Biochemist: What are the two sequences?

Structural biologist: The target is an Aeromonas ParB/Sulfiredoxin domain-containing protein, possibly just one domain of it: MPTIEFIKPISPETMIPALAIGIKEGEVETEMVTLQLSKIDQAWRKDRFSYSGLGGMDRKESKIRGVKNWISTYSKVHAPIIYITNNDPKNLFFVDGRHTTAFLTESGYKEAKFIIPSIQLNIILNSFA

The starting binder is a nanobody: QVQLVESGGGSAQPGGSLRLSCAVSGSIKNPLALGWFRQAPGKQRELVARINTVLQKANYADSVKGRFTISRDNGWNTVYLQSNSLKPEDSAVYYCNVRVFDSRGKEFYDYWGQGTQVTVSS

In silico complex, binder last:
Amino acid sequence: MPTIEFIKPISPETMIPALAIGIKEGEVETEMVTLQLSKIDQAWRKDRFSYSGLGGMDRKESKIRGVKNWISTYSKVHAPIIYITNNDPKNLFFVDGRHTTAFLTESGYKEAKFIIPSIQLNIILNSFA
Amino acid sequence: QVQLVESGGGSAQPGGSLRLSCAVSGSIKNPLALGWFRQAPGKQRELVARINTVLQKANYADSVKGRFTISRDNGWNTVYLQSNSLKPEDSAVYYCNVRVFDSRGKEFYDYWGQGTQVTVSS
Repeated sequence: MPTIEFIKPISPETMIPALAIGIKEGEVETEMVTLQLSKIDQAWRKDRFSYSGLGGMDRKESKIRGVKNWISTYSKVHAPIIYITNNDPKNLFFVDGRHTTAFLTESGYKEAKFIIPSIQLNIILNSFA
Repeated sequence: QVQLVESGGGSAQPGGSLRLSCAVSGSIKNPLALGWFRQAPGKQRELVARINTVLQKANYADSVKGRFTISRDNGWNTVYLQSNSLKPEDSAVYYCNVRVFDSRGKEFYDYWGQGTQVTVSS
């Protein structure tokens, strides 16, 4: 399996308006961390509405092909952006990168880099690292 | 179906206290914020207090800082507003709100309760 470089999106703040609700603009900090794809998938697949893996209601095959073609060409990908709610790792959600995550998991990768809210570092590492 | 049901409103004397509760029923898949807004006659609905479920941070309107406390019970899907040192200007209809993010459409939308009246008499 080819090695993939995970890059930070140019403006993750434009992807994080969903995380900024209820706080002052500019107070959301993020970190890039390595997480186990099997653990992410196990938690994520329980939300079939958003799940983009096999059997998920959000799966679009054209997006899977797009991720595959992109990675085959450039050997890099924007790191997926995730968060949890209510301090409960079972409530795992994506800001972006669902089809990237599904493709990597199905391609046999064991781990990937994810962008997370810094305040959730400990709980996310404990649950998914 | 998601429903928000407020309780705990009513009348209070200046300097008094009320505790508002909001029961959230149904399944909300992606709640980003839970909170309270209020609307006095002739005024726009304004934020009172809000908890960000991701960052675990509470934000308050300047007019209520130090007097009101928002809290929640995640096991019961209940949001509370402890309203102390009440003033006549706190009189309003108080609305419970849950804001969700739909990452597939990248849109926010809100669920609102029906509102509960708080009246602080002179």

Numbering runs sequentially along each chain, with no antibody scheme. All structures and outcomes here are computed predictions, not laboratory measurements.

Biochemist: Where does the nanobody sit?

Structural biologist: Across the target's helical Ala18 and Ile21, strand residues Tyr83 and Phe93, and loop residues including Asp47, Phe49, Asp58 and Asn86. All three of its binding loops, the CDRs, take part.

Biochemist: The first candidate has methionine in place of Gln56 in CDR2 and isoleucine in place of Ser103 in CDR3. Is predicted binding stronger or weaker?

Structural biologist: Stronger, and this becomes the working design. Gln56 only grazes target Asn86 and Asn87, whereas methionine rests against Asn86. Ser103 hydrogen-bonds to the target's Phe94 backbone and Arg98; isoleucine instead packs against Phe94, Val95 and Arg98. Binder Asn52 also gains a hydrogen bond to target Ala18's backbone, and binder Phe101 reaches target Pro17. Added nonpolar contact may explain the gain, though neither edit can claim it alone.

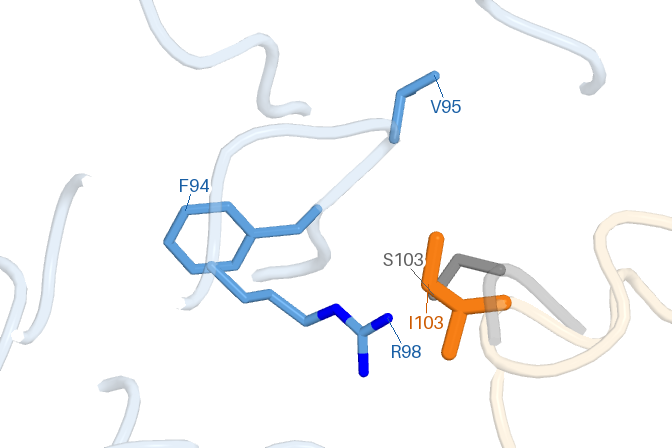
Isoleucine (orange) in place of Ser103 (gray), beside target Phe94, Val95 and Arg98 (blue). In every panel, a dashed line is a polar contact in that particular model; the description keeps to bonds found in a majority of the models.

Biochemist: Does isoleucine in place of Leu32 in CDR1, with serine in place of Ile103, improve, impair or maintain binding?

Structural biologist: It likely impairs it severely, and no reliable pose emerges. Leu32 lies against target Pro17, Ala18, Ile21 and Tyr83. Isoleucine reshapes that side chain, while serine gives up the nonpolar bulk beside target Val95. Their shares can't be separated.

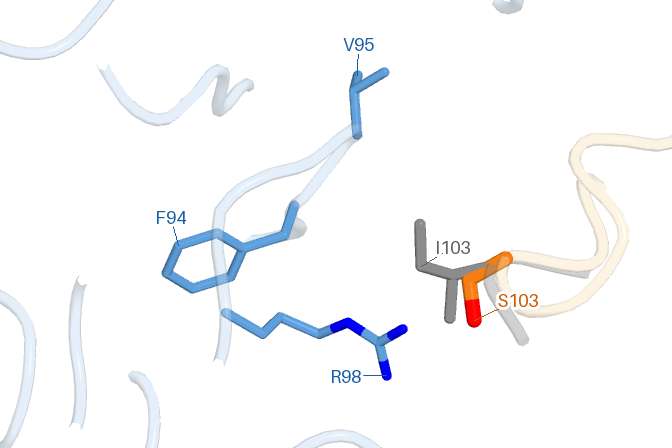
Serine in place of Ile103, overlaid on the earlier pose near target Phe94, Val95 and Arg98.

Biochemist: Should affinity rise with methionine in place of Lys29 in CDR1, asparagine in place of Met56 and lysine in place of Arg99 in CDR3?

Structural biologist: No, a large drop is expected, with no trustworthy placement. Lys29 and Arg99 merely brush target Asp47 and Ile21, respectively. Losing methionine's packing on target Asn86 could matter, but these contacts hardly explain so large a fall.

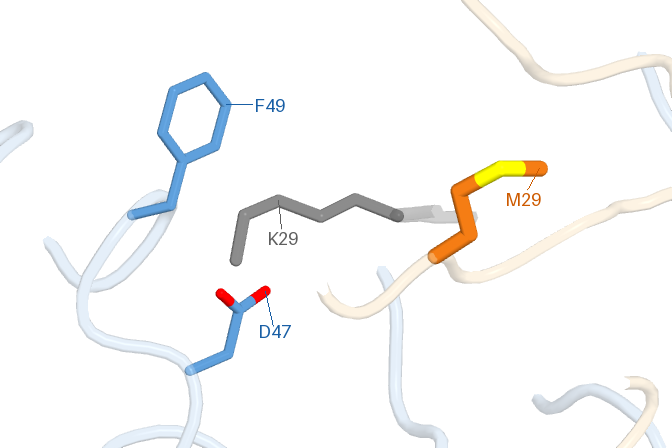
Methionine in place of Lys29, overlaid on the earlier pose near target Asp47 and Phe49.

Biochemist: Does phenylalanine in place of Lys29, with serine in place of Ile103, undermine the working design?

Structural biologist: Yes, badly, in the prediction; the pose becomes uncertain. Lys29 has little contact to lose, while Ile103 covers target Phe94, Val95 and Arg98. Both candidates restoring serine fare poorly, which suggests that packing matters, although the starting design does dock with serine.

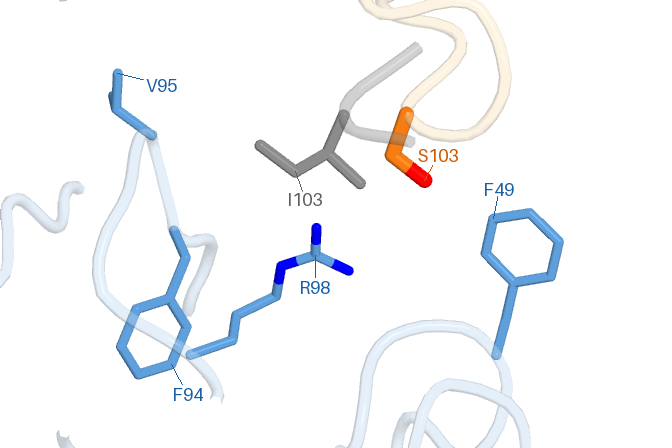
Serine in place of Ile103, overlaid on the earlier pose near target Phe49, Phe94, Val95 and Arg98.

Biochemist: Is the binder stronger or weaker with threonine in place of Asn52 in CDR2 and tyrosine in place of Phe101 in CDR3?

Structural biologist: Predicted to be far weaker, without a convincing pose. Asn52 hydrogen-bonds to the backbone of target Ala18 and Ile21, which shorter threonine may not reach. Tyrosine adds a hydroxyl to the ring lying against target Pro17.

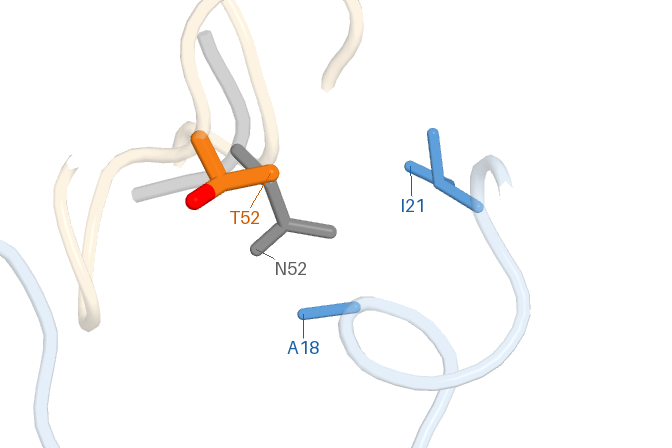
Threonine in place of Asn52, overlaid on the earlier pose near target Ala18 and Ile21.

Biochemist: How does binding respond to glycine in place of Asn30 in CDR1 and methionine in place of Phe108 in CDR3?

Structural biologist: It is likely much impaired, and the docking is unresolved. Asn30 hydrogen-bonds to target Tyr83 and packs against Phe93; glycine has no side chain for either job. Methionine also removes a flat ring from target Pro17.

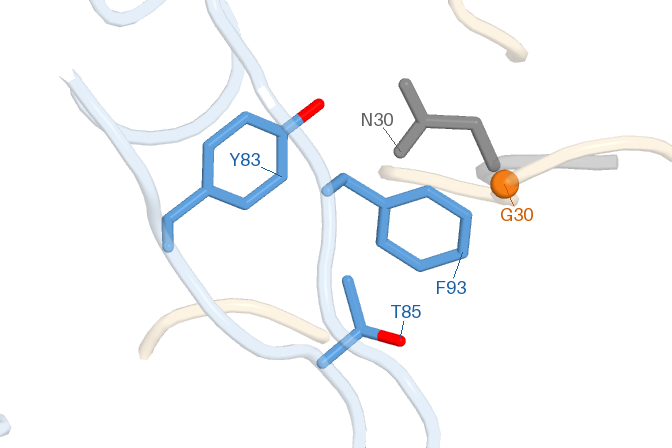
Glycine in place of Asn30, overlaid on the earlier pose near target Tyr83, Thr85 and Phe93.

Biochemist: Is higher affinity expected from isoleucine in place of Leu32 and glycine in place of Leu55 in CDR2?

Structural biologist: No, a steep decrease is expected, with no dependable pose. Leu55 sits against target Leu19 and Ile23. Glycine would strip away that hydrophobic contact and loosen the loop, but the accompanying edit beside target Ile21 prevents assigning blame.

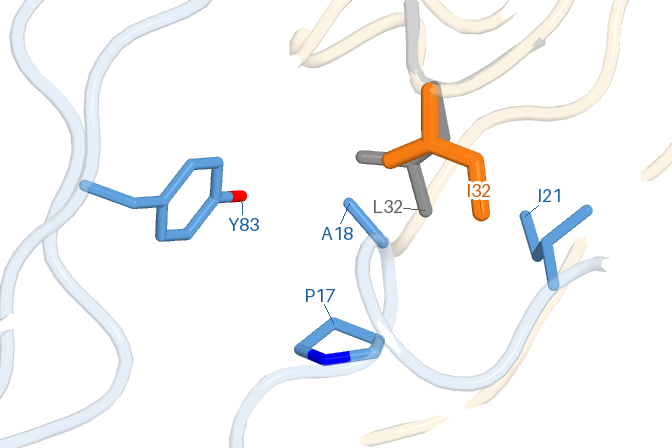
Isoleucine in place of Leu32, overlaid on the earlier pose near target Pro17, Ala18, Ile21 and Tyr83.

Biochemist: Do tryptophan in place of Val54 in CDR2 and methionine in place of Phe101 undercut the working design?

Structural biologist: Yes, heavily; the prediction finds no settled arrangement. Val54 nestles among target Ala18, Leu19 and Tyr83, its backbone hydrogen-bonded to Gln120. Tryptophan may be too bulky there, and methionine may cover target Pro17 less well than a ring.

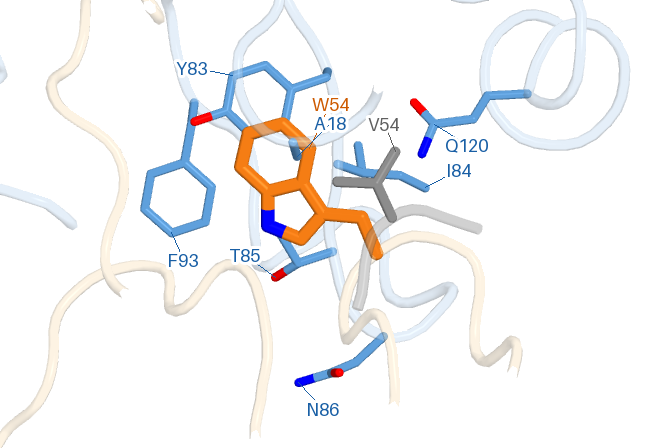
Tryptophan in place of Val54, overlaid on the earlier pose near target Ala18, Tyr83, Asn86 and Gln120.

Biochemist: Take phenylalanine in place of Asn30, methionine in place of Leu32 and histidine in place of Arg104 in CDR3. Stronger or weaker?

Structural biologist: Much weaker by prediction, with the placement in doubt. Phenylalanine cannot keep the hydrogen bond to target Tyr83, and methionine is floppier than the leucine against Ile21. Arg104 packs on target Phe49 and forms a salt bridge with Asp58, which short, mostly neutral histidine would probably lose.

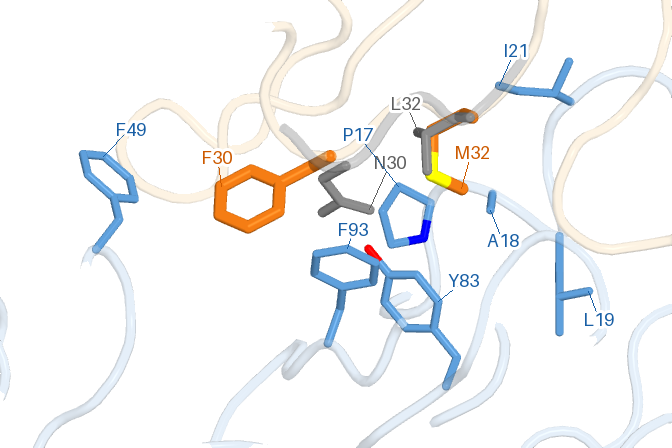
Methionine in place of Leu32 and phenylalanine in place of Asn30, overlaid on the earlier pose near target Ile21, Tyr83 and Phe93.

Biochemist: What do methionine in place of Asn52 and lysine in place of Arg104 do to binding?

Structural biologist: They likely impair it greatly, leaving no credible pose. Methionine lacks the amide that bonds to the target's backbone at Ala18 and Ile21. Lysine keeps the charge for target Asp58 but lacks arginine's broad, flat tip. Either could contribute.

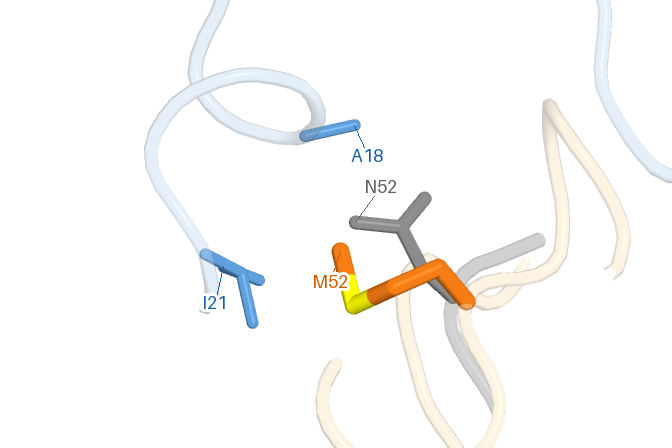
Methionine in place of Asn52, overlaid on the earlier pose near target Ala18 and Ile21.

Biochemist: Should affinity increase with isoleucine in place of Pro31 in CDR1 and isoleucine in place of Leu32?

Structural biologist: Yes, an increase is expected, and both edits join the working design. Position 31 skims target Thr85 before and after. Ile32 keeps target Ile21 and Tyr83 but lets go of Pro17 and Ala18, so contacts don't explain the gain. Removing proline may let the loop settle differently. Evidently Ile32's effect depends on its company.

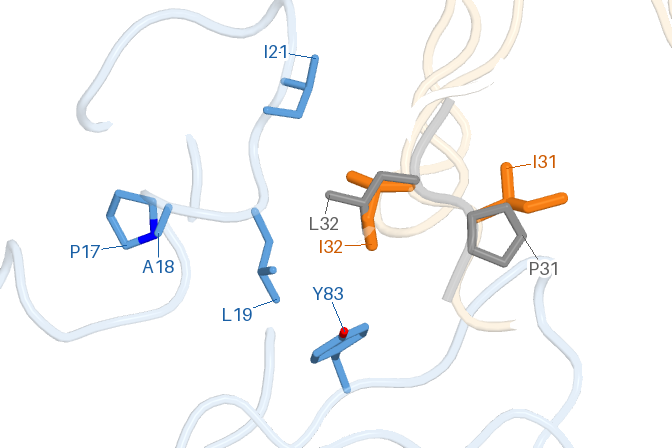
Isoleucine in place of both Pro31 and Leu32, near target Pro17, Ala18, Ile21 and Tyr83.

Biochemist: Do tryptophan in place of Lys57 in CDR2 and leucine in place of Phe108 erode that design?

Structural biologist: Yes, a major loss is predicted, with no clear docking. Lys57 has no consistent target contact, while Phe108 now lies against target Ile21. Smaller leucine may cover it poorly, or tryptophan may crowd CDR2.

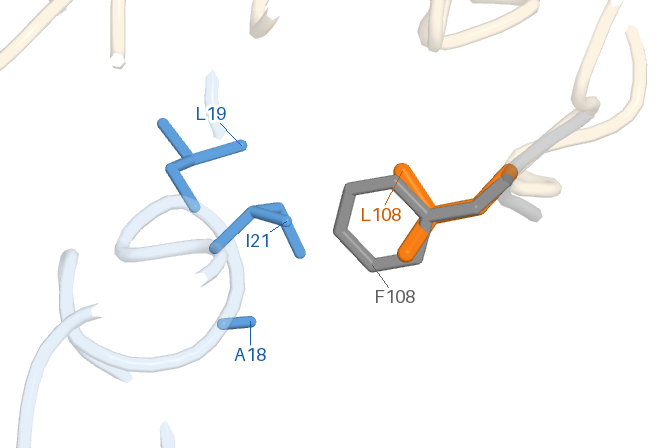
Leucine in place of Phe108, overlaid on the earlier pose near target Ala18, Leu19 and Ile21.

Biochemist: Now phenylalanine in place of Lys29, glycine in place of Ala33 in CDR1 and aspartate in place of Gly105 in CDR3. Stronger or weaker?

Structural biologist: Predicted stronger, so all three carry forward. Lys29, by now against target Phe93, gives way to a ring against Phe49, a plausible aromatic pairing. Position 33 still just grazes target Ile21, and 105 makes no lasting contact. The gain comes despite losing binder Asn52's hydrogen bond to target Ile21, Met56's contact with target Asn87 and Arg104's salt bridge to target Asp58. No edit is isolated, and Phe29 fared poorly earlier alongside Ser103.

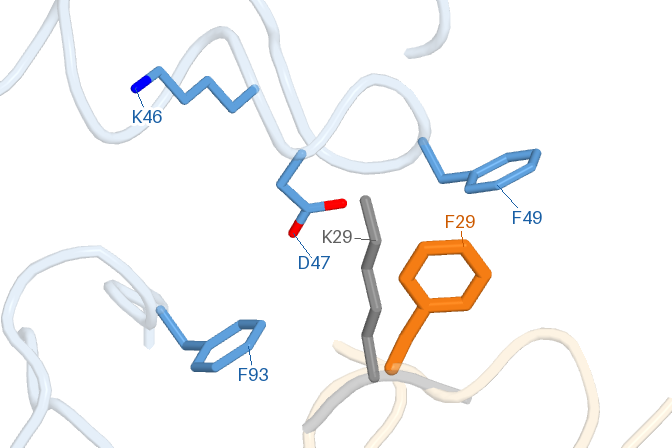
Phenylalanine in place of Lys29, near target Lys46, Asp47, Phe49 and Phe93.

Biochemist: Do proline in place of Gly33 and arginine in place of Ile103 help, harm or maintain binding?

Structural biologist: They likely harm it greatly, and no firm pose remains. Gly33 scarcely meets target Ile21, but proline would constrain the backbone. Ile103 packs against target Val95 and Arg98, where another positive charge could be repelled.

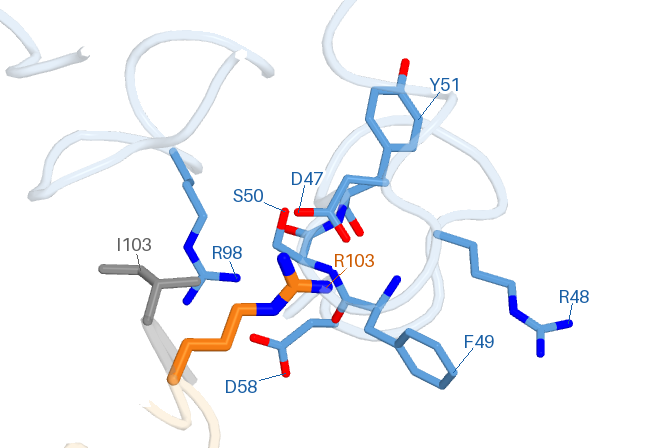
Arginine in place of Ile103, overlaid on the earlier pose near target Phe49, Asp58 and Arg98.

Biochemist: Would methionine in place of Phe29 and isoleucine in place of Lys57 raise affinity?

Structural biologist: No, little change is expected, and the working design stays. Methionine trades the ring's contact with target Phe49 for Asp47 and Phe93, while Ile57 adds only a glancing touch on target Ile23. Position 29 apparently needn't be aromatic.

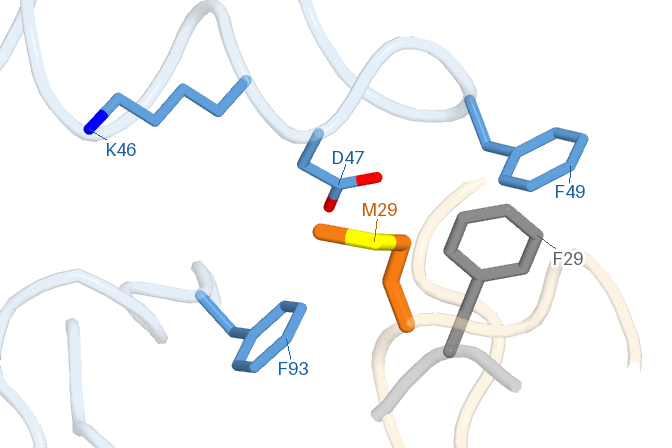
Methionine in place of Phe29, near target Lys46, Asp47, Phe49 and Phe93.

Biochemist: Do isoleucine in place of Phe29 and tryptophan in place of Ile103 weaken what already works?

Structural biologist: Yes, predicted binding falls, though a pose survives. Position 29 moves from target Phe49 to Phe93. Tryptophan keeps target Arg98 but exchanges Val95 for Ser50 and Asp58. Binder Leu55 gains target Ile119, yet binder Arg104 loses target Phe49 and Asp58, perhaps displaced by its bulky neighbor.

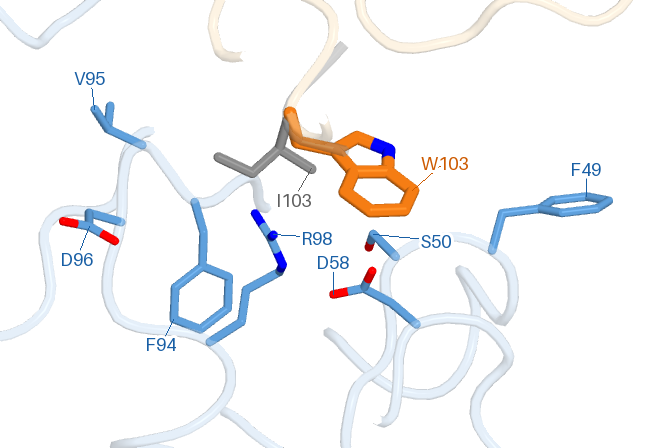
Tryptophan in place of Ile103, near target Phe49, Ser50, Asp58, Val95 and Arg98.

Biochemist: Is binding stronger or weaker with leucine in place of Phe29, phenylalanine in place of Asn30 and leucine in place of Ile32?

Structural biologist: Far weaker in the prediction, with no assured placement. These edits alter the contacts with target Phe49, Tyr83, Phe93 and Ile21 together. Leu32 works in earlier designs, while every candidate replacing Asn30 fares badly, so its hydrogen bond to Tyr83 is a suspect, though never tested alone.

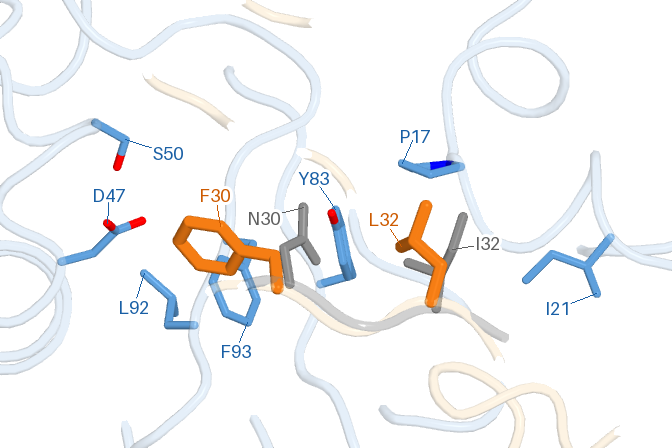
Leucine in place of Ile32 and phenylalanine in place of Asn30, overlaid on the earlier pose near target Ile21, Tyr83 and Phe93.

Biochemist: Which design comes out best overall?

Structural biologist: The one carrying Phe29, Ile31, Ile32, Gly33, Met56, Ile103 and Asp105. Its predicted binding is far better than the start's, with moderate confidence in the interface: QVQLVESGGGSAQPGGSLRLSCAVSGSIFNIIGLGWFRQAPGKQRELVARINTVLMKANYADSVKGRFTISRDNGWNTVYLQSNSLKPEDSAVYYCNVRVFDIRDKEFYDYWGQGTQVTVSS

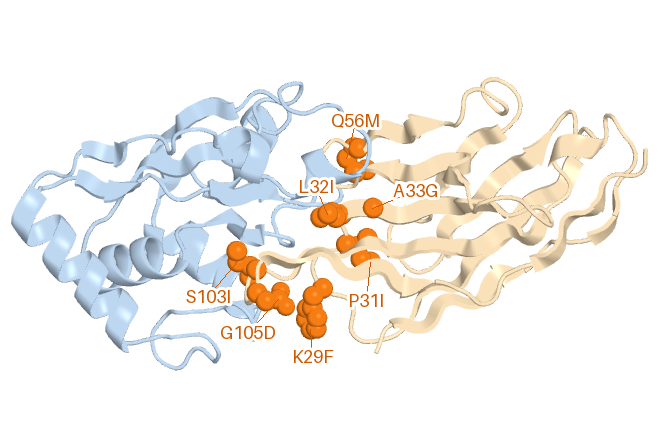
The final complex, with the target pale blue, the binder pale orange and changed side chains as orange spheres.

Biochemist: What does this target want from a binder?

Structural biologist: The predictions favor nonpolar packing held by a few polar anchors. Binder Ile32 and Arg99 cover target Ile21, the rings of Phe101 and Phe108 meet target Pro17, and compact Val54 fits against target Ala18 and Tyr83. Binder Met56 and framework Trp76 rest on target Asn86. Position 103 favors a medium-sized hydrophobic residue against target Val95 and Arg98, with Arg104 alongside reaching target Phe49 and Asp58. Position 29 accepts phenylalanine or methionine.

The anchors are binder Asn30's hydrogen bond to target Tyr83, backbone hydrogen bonds from binder Thr53 and Val54 to target Asn86 and Gln120, and binder Lys106's salt bridge to target Asp96.

The predictions disfavor replacing Asn30, Asn52 or the rings at 101 and 108, along with glycine at 55, proline at 33, tryptophan at 54, and serine, arginine or tryptophan at 103. Because every edit comes in combination, each warning remains an inference.